How can a small protein cover a patch of hydrophobic side chains while also accommodating the charged groups and exposed backbone around it? That is the problem at this site on a putative MaoC domain protein from Alcanivoracaceae, where phenylalanines, valines and prolines lie among arginines and lysines. The binder is a helical minibinder of 82 residues. All structures and outcomes here are computed predictions, untested by experiment.

Target sequence: MSEVRFKELRHAPPMAVNFAKAVLRARVRPGSAPVLSDEGLRLNDVAQKSRHLAAYRQVCGFSADGHLPITYPHMHAFALHMALILGDGFPFPAMGLVHVRNRITQFRPIGEREQLNIKCYTGNLTQVEKGYEFSIFTVVSTAGERVWQSESVNFHRGGGHGEKKAPDAQRDAQTTAPAPDLIEEWEVPADTGRRYASVSGDRNPIHLYPLTAKVFGFKRQIAHGMWSKARCLAALQPELPEQAFTVDVRFKLPMFIPAKVKFARTRQNDGIDFQLLAADGVKPHLSGELRPVSD

Starting binder: DYLDFFDELREYMEDLDEGLREYFAEVKDLLEEAIENTDDEEDLEALELALAILTAFAKYFRENAEDDREDFYDVFVFFYFQ

This is the structural model for those sequences.
């Protein structure tokens, strides 16, 4: 077990360079024993830009409260994620990766003016039925203190003969739990993907226009999974604890936009469960849970 | 579940196999026409990126269609949730 060594990402590559790499690497295939790099990437002394933060809040529905939205540090980390999955030794093509789960732990609220040190690395490579899962970890610190972390689980289809994944325990609990104590209907406008792309840098054409989504076989564009997570957490913003908590989501069916969706929430003794459902109130786009870290 | 959705989409693309060149050509023509008729810089960047990706897919399909079609469909179909 090697310790992860971190290199500083001196310059985020232009989007065109990243997509050219993704296209050139579309032919990459895992061998019989794929291996993740033990080299990570870092950014030091990252400051928030006030206009960008305000635009992010507006796109995702957060109120300004002097602290970073719970999902905002991912905006700084995204370039490092892209650099890791586009790296020369990465065993999978970046094209075709599916972000299936995302877990964020925040240890305390982060002030808008704090400078952040960010480290990203890959791990937890697992062979599953139909392919492989791996994680991209993000660790955020300020003044030497860890304040935030995430695990983004990605799936690569193909080359897998692993075990079938366990049933989604959160989904099973939702089918046996009491009815939600809050249901809201939301409209998701057709330009939501373009608006989120403008603040996230995730300009995958599948999110932008119906015509650009046709490249991938879709008749319409789909919302970003991380926008859906952010939007749900914005709705829960008054209920987020000041103490340490984890918010864990599973991304489900694609949300073709424009859409009408239903946000459902249930308070639990040990946190909050929530779902973002299609207009029928049944098919999930996202399921999530919020839990305190320690009491 | 996303796995079930991807299995259905993969089967749809496999059923299009003989028509996939025509599909790529049709989408390519639509993208090129849109590029010619668009002045907005952000829209142009999105359209040109989509065209570049489509061109790479079409090239990959032509070069590997006989022996590697299942691999092509795996790469093509599962680029949906970043």
């Amino acid at each position: 077990m090697s310790e992860v060594r971190f290199k500083e990402l001196r310059h985020a590559p232009p989007m065109a360079v990243n997509f050219a790499k993704a296209v050139l690497r579309a032919r990459v295939r895992p061998g019989s024993a794929p291996v993740l790099s033990d080299e990570g990437l870092r950014l030091n002394d990252v400051a928030q830009k006030s206009r960008h933060l305000a635009a992010y809040r507006q796109v995702c529905g957060f109120s300004a409260d002097g602290h970073l939205p719970i999902t905002y540090p991912h905006m700084h980390a995204f370039a490092l994620h892209m650099a890791l999955i586009l790296g020369d030794g990465f065993p999978f093509p970046a094209m075709g990766l599916v972000h299936v789960r995302n877990r964020i732990t925040q240890f305390r609220p982060i002030g808008e003016r704090e400078q952040l040190n960010i480290k990203c690395y890959t791990g937890n490579l697992t062979q599953v039925e139909k392919g492989y899962e791996f994680s991209i970890f993000t660790v955020v610190s300020t003044a030497g203190e860890r304040v935030w972390q995430s695990e983004s689980v990605n799936f690569h289809r193909g080359g897998g003969h692993g075990e079938k994944k366990a049933p989604d325990a959160q989904r099973d609990a939702q089918t046996t739990a009491p009815a939600p104590d809050l249901i809201e209907e939301w409209e998701v406008p057709a330009d939501t993907g373009r608006r989120y792309a403008s603040v996230s840098g995730d300009r995958n054409p599948i999110h932008l226009y119906p015509l650009t989504a046709k490249v991938f076989g879709f008749k319409r564009q789909i919302a970003h999974g991380m926008w859906s997570k952010a939007r749900c957490l914005a709705a829960l913003q008054p209920e987020l604890p000041e103490q340490a908590f984890t918010v864990d989501v599973r991304f489900k069916l694609p949300m073709f936009i424009p859409a009408k969706v239903k946000f459902a929430r249930t308070r639990q003794n040990d946190g909050i469960d929530f779902q973002l459902l299609a207009a029928d109130g049944v098919k999930p786009h996202l399921s999530g849970e919020l839990r305190p870290v320690s009491d | 579940d996303y796995l079930d959705f991807f299995d259905e989409l993969r089967e749809y693309m496999e059923d299009l196999d003989e028509g996939l060149r025509e599909y790529f050509a049709e989408v390519k023509d639509l993208l090129e026409e849109a590029i010619e008729n668009t002045d907005d810089e952000e829209d142009l960047e999105a359209l040109e990126l989509a065209l570049a990706i489509l061109t790479a897919f079409a090239k990959y399909f032509r070069e590997n269609a006989e022996d590697d079609r299942e691999d092509f469909y795996d790469v093509f179909v599962f680029f949906y949730f970043q």

At the outset, the binder's third helix lays L49, I53 and F57 on a surface formed by target F19, M95, P205, V215 and F216. Binder D7 and D74 pair with target R157. Each round alters the best design so far, called the parent.

In round 1, the variant with E42→A and Y60→R is predicted to be affinity-enhancing. Binder Y60 rested on target R27 and hydrogen-bonded to R29. The arginine instead bonds to the backbone of target A26, which may offset its proximity to positively charged R29. Binder position 42 loses only a glancing contact with target R203, and binder V75 gains target M95. Both substitutions enter the parent.

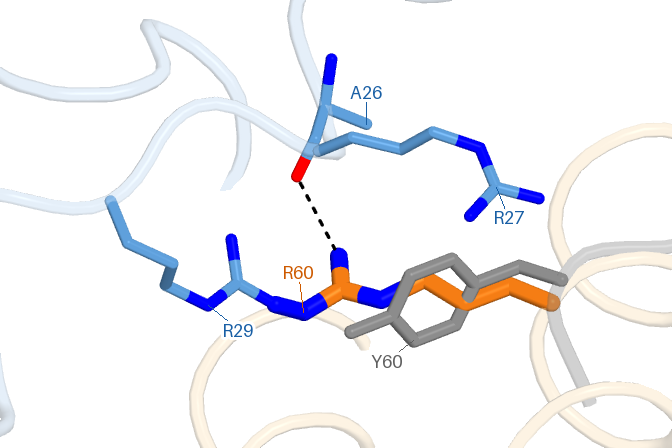
Y60→R beside target A26, R27 and R29, with the old side chain gray, the new one orange and target residues blue. Throughout, dashed lines are the polar contacts of just the one model drawn; the description keeps to bonds found in a majority of the models.

Round 2 makes A46→L and F78→R: predicted binding deteriorates sharply, and the parent stays. Binder A46 grazed target L208, Y209 and T212, and binder F78 grazed target G96 and V98. The variant cannot be placed reliably, so crowding by leucine and an unwelcome charge near target R157 are only possible explanations.

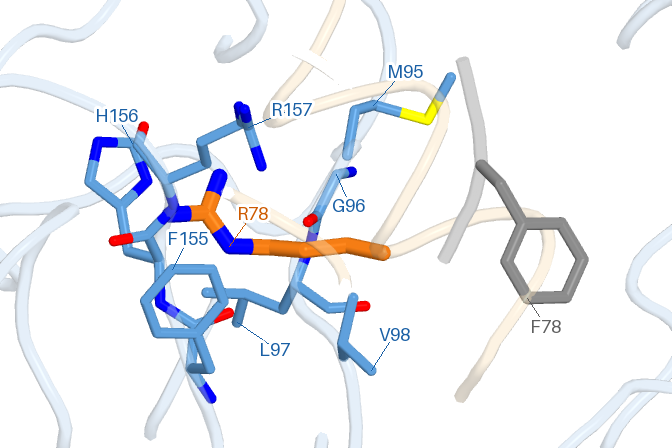
F78→R laid onto the parent's pose, near target G96, V98 and R157.

Should the binder carry L3→K and L9→E, as in round 3, its affinity is expected to fall. Binder position 3 trades packing on target F155 for a salt bridge with E133. Position 9 still lies against target F218, but now offers a carboxylate to a nonpolar ring. Binder I53 gains target M95, while E63, V75 and F76 of the binder lose contacts. The new ion pair apparently cannot repay these costs, and neither substitution is kept.

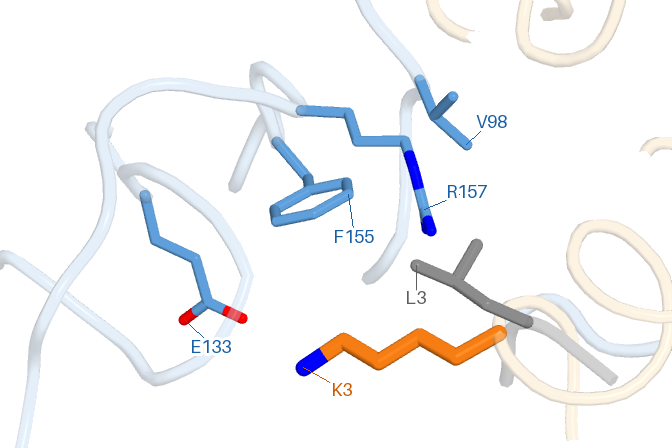
L3→K with target V98, E133, F155 and R157.

For round 4, the prediction is that M13→F and A50→F greatly weaken binding. Binder M13 lay against target G217, and A50 against target P205 and T212. No dependable pose emerges. A phenyl ring may not fit where a methyl group sat, though either substitution could be responsible, and both are dropped.

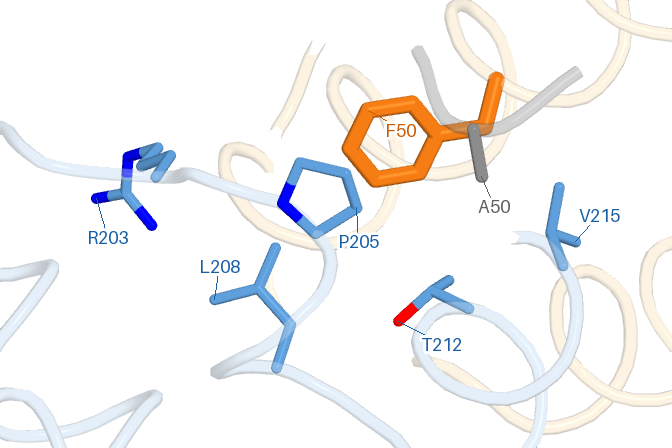
A50→F among target P205, L208, T212 and V215.

Introducing Y2→I, D7→E, L47→H and D74→Q in round 5 lowers computed affinity steeply. In the parent, Y2 covers target V100, L47 brushes target L211 and T212, and both aspartates pair with target R157, with D7 also reaching target K130. Disturbing those salt bridges is a plausible cost, but the variant's placement is too uncertain to tell. The parent is retained.

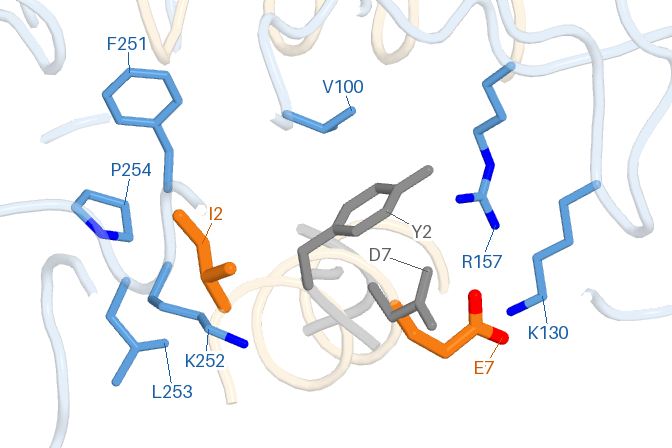
Y2→I and D7→E laid onto the parent's pose, with target V100, K130, R157 and K252.

In round 6, the combination of L30→E, D74→N, F78→Y and F79→Q is modelled as affinity-enhancing. Binder E30 keeps the leucine's contact with target L211 and adds a salt bridge to K214. Binder N74 exchanges a salt bridge with target R157 for a hydrogen bond to its backbone, while Y78 packs against and hydrogen-bonds to that same arginine. Binder Q79 keeps target F216 but loses M95, and binder Y80 now pairs with the backbone of target H99. Combining packing with polar bonds seems to suit this surface, although no substitution can be credited alone. All four are carried forward.

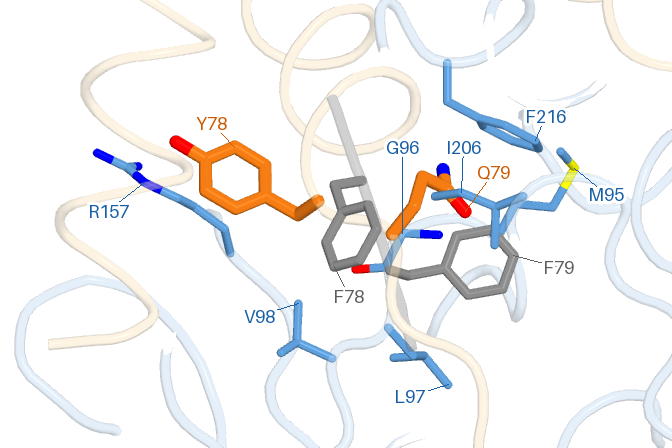
F79→Q and F78→Y with target M95, R157, I206 and F216.

Round 7 makes Y23→F and A50→P: modelled binding falls far below the parent's, with no reliable pose. Phenylalanine lacks the hydroxyl with which binder Y23 could bond to the backbone of target K214. Proline may distort the third helix where A50 meets target P205 and T212. Both are discarded.

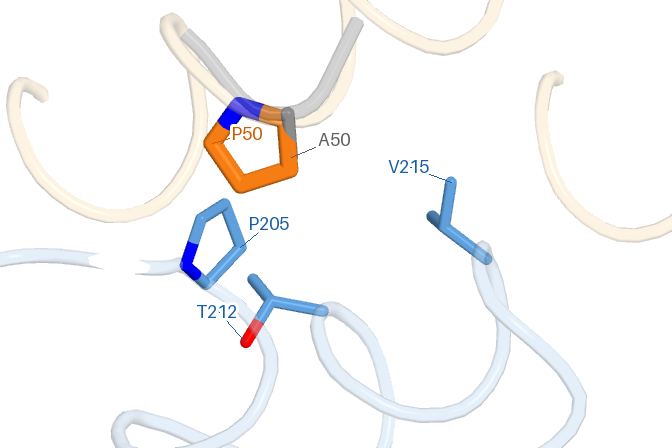
A50→P beside target P205, T212 and V215.

Should the binder take D7→Y, Y78→D, Y80→L and F81→S in round 8, its predicted affinity drops severely. These remove the charge that pairs with target K130 and R157 and strip the binder's tail of its rings, including Y80, which lay against target V98, I222, G225 and F251. Either loss could matter, but there is no trustworthy complex to inspect. The parent stands.

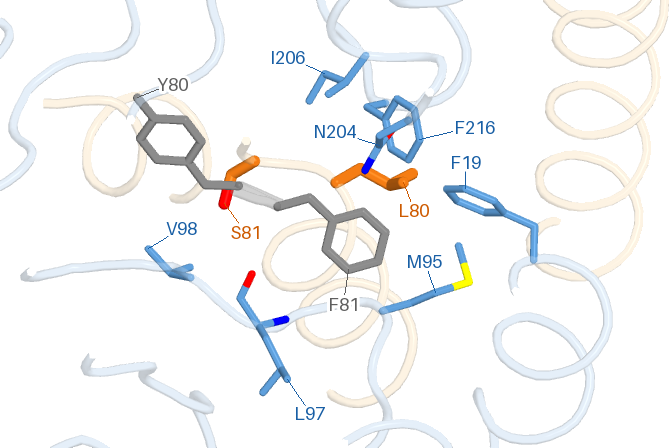
Y80→L and F81→S laid onto the parent's pose, near target M95, L97, V98 and I206.

The expectation for round 9 is that F6→H, E30→Q, I53→V and E63→K weaken binding greatly. Binder F6 touched target F218 and P254, and I53 sat amid target F19, M95, P205, V215 and F216. The two glutamates paired with target K214 and R27, respectively. The pose is unresolved, but reduced hydrophobic packing and lost charge pairing may both contribute. None is kept.

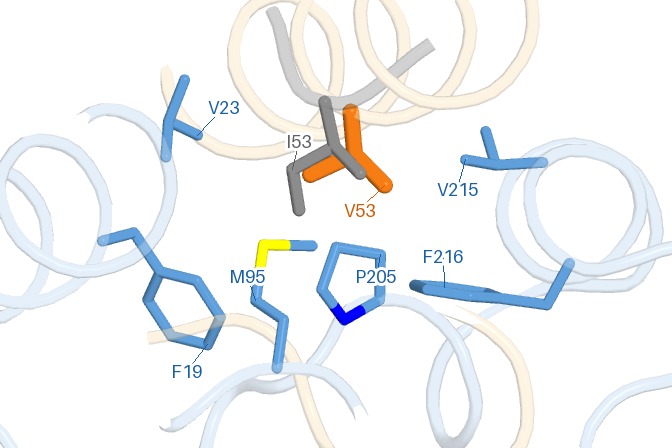
I53→V laid onto the parent's pose, among target F19, M95, P205, V215 and F216.

Introducing M13→E, V27→A, Y78→F and F81→L in round 10 decreases predicted affinity drastically. The original residues contacted target G217, K214, R157 and A94, respectively, and the variant has no credible pose. Earlier parents accommodated phenylalanine at position 78, so the missing hydroxyl need not be the cause. The parent is unchanged.

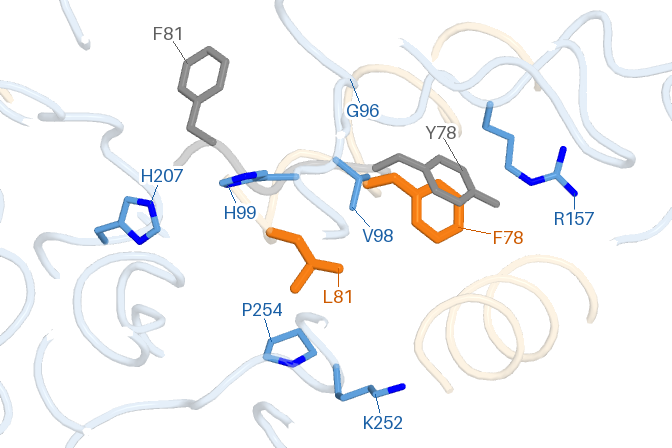
F81→L and Y78→F laid onto the parent's pose, with target G96, V98, H99 and R157.

In round 11, the variant with A42→M and F76→M is computed to be affinity-enhancing. Binder A42 scarcely reached target R203, whereas the longer methionine settles on target Y209. Binder M76 preserves the contact with target F216. Elsewhere, binder F6 gains target V98, N64 bonds to target R27, and the hydrogen bond between D43 and target Y209 now involves backbone. The added packing may explain the gain, and both methionines join the parent.

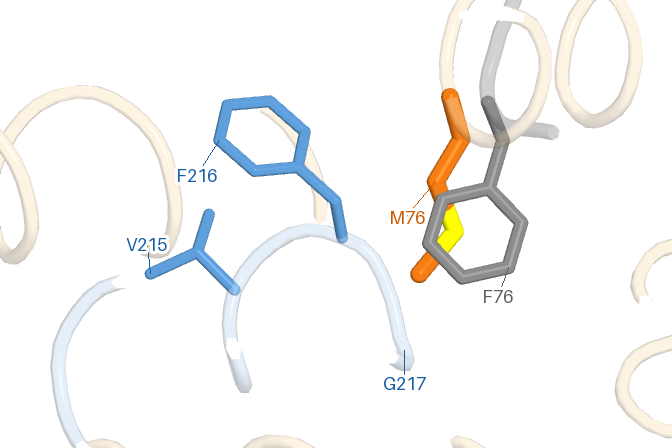
F76→M beside target V215, F216 and G217.

Round 12 makes F5→Y, D43→A, A50→W and N74→M: predicted binding deteriorates heavily, and all are set aside. Binder F5 lay on target F218, P254 and F256, while D43 and N74 hydrogen-bonded to target Y209 and R157, respectively. With no settled pose the cause is uncertain, but tryptophan is suspect, since every replacement of binder A50 so far accompanies a similar loss.

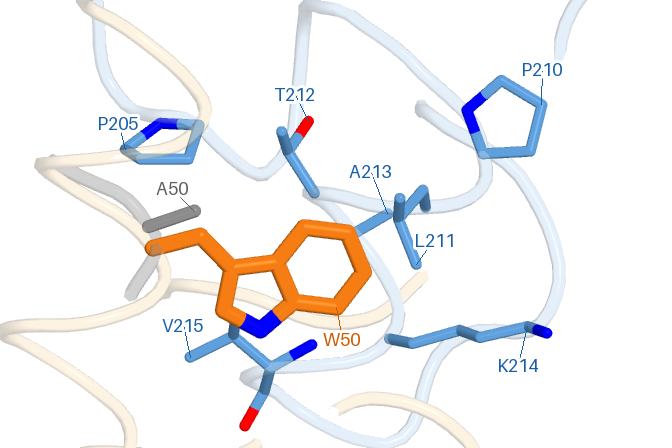
A50→W laid onto the parent's pose, near target P205, T212 and V215.

Should the binder carry D1→N and Y78→H, as in round 13, its affinity is expected to fall a long way. Binder position 1 loses only a faint contact with target L253. Binder Y78 packed against target G96, V98 and R157 and hydrogen-bonded to L97 and R157, whereas histidine engages only G96. Binder F5, F6 and V75 also lose contacts, although M42 gains target L211. The smaller ring probably fails to span the tyrosine's site, and the parent is kept.

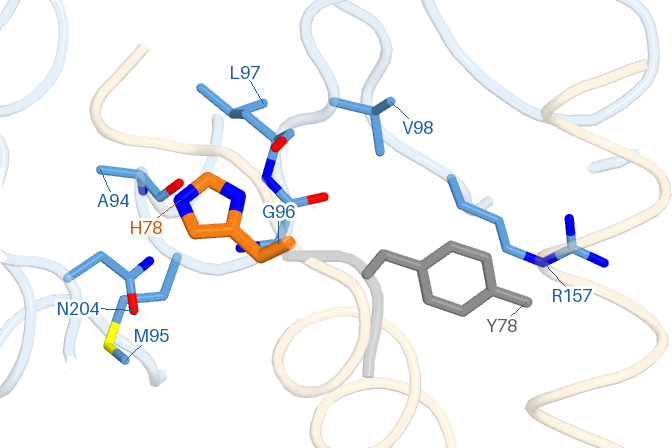
Y78→H with target G96, L97, V98 and R157.

For round 14, the prediction is that F5→Y and F81→P leave binding about unchanged. Binder Y5 retains target F218, P254 and F256. Binder F81 packed among target M82, I85, L97, I136 and N154, whereas proline lies on target N204 and I206 and gives up backbone hydrogen bonds. Other contacts come and go, without clearly explaining why so large a change costs so little. The parent is not replaced.

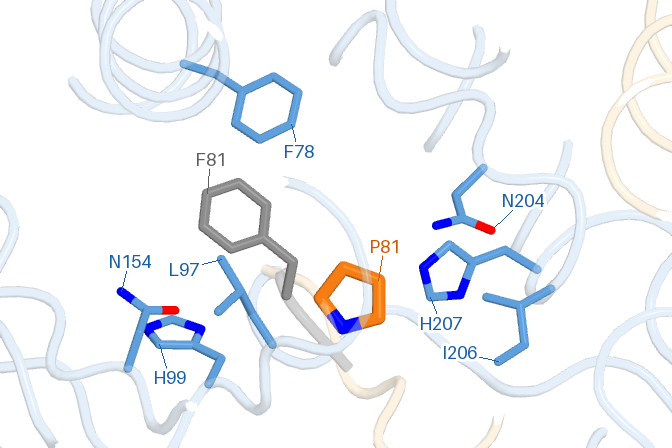
F81→P with target L97, H99, N154, N204 and I206.

The best design is therefore that of round 11, predicted to bind far better than the start, with a confidently modelled interface. Its net substitutions are L30→E, E42→M, Y60→R, D74→N, F76→M, F78→Y and F79→Q.

Final binder: DYLDFFDELREYMEDLDEGLREYFAEVKDELEEAIENTDDEMDLEALELALAILTAFAKRFRENAEDDREDFYNVMVYQYFQ

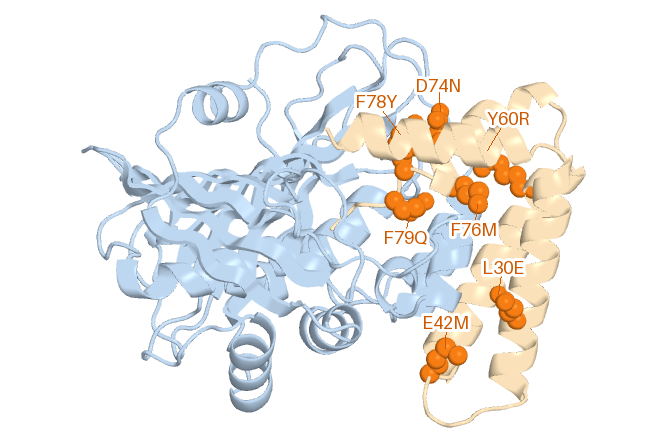
The final complex, with the target pale blue, the binder pale orange and side chains that differ from the start as orange spheres.

The predictions favor a binder with a hydrophobic center: L49, I53 and F57 over the target's F19, P205, V215 and F216 patch, a small alanine at 50, and nonpolar first-helix residues at 3, 6 and 9, with an aromatic ring at 5. Around it they favor acids at 7 and 30 facing target lysines, arginine at 60 and asparagine at 74 bonding to target backbone, and methionines at 42 and 76 against target Y209 and F216. In the tail, they favor tyrosine at 78 against target R157 and Y80 paired with the strand around target H99. They disfavor bulk or proline at 50, charges at 3 and 9, and histidine or charged residues at 78, though each of these lessons is inferred from substitutions made in combination.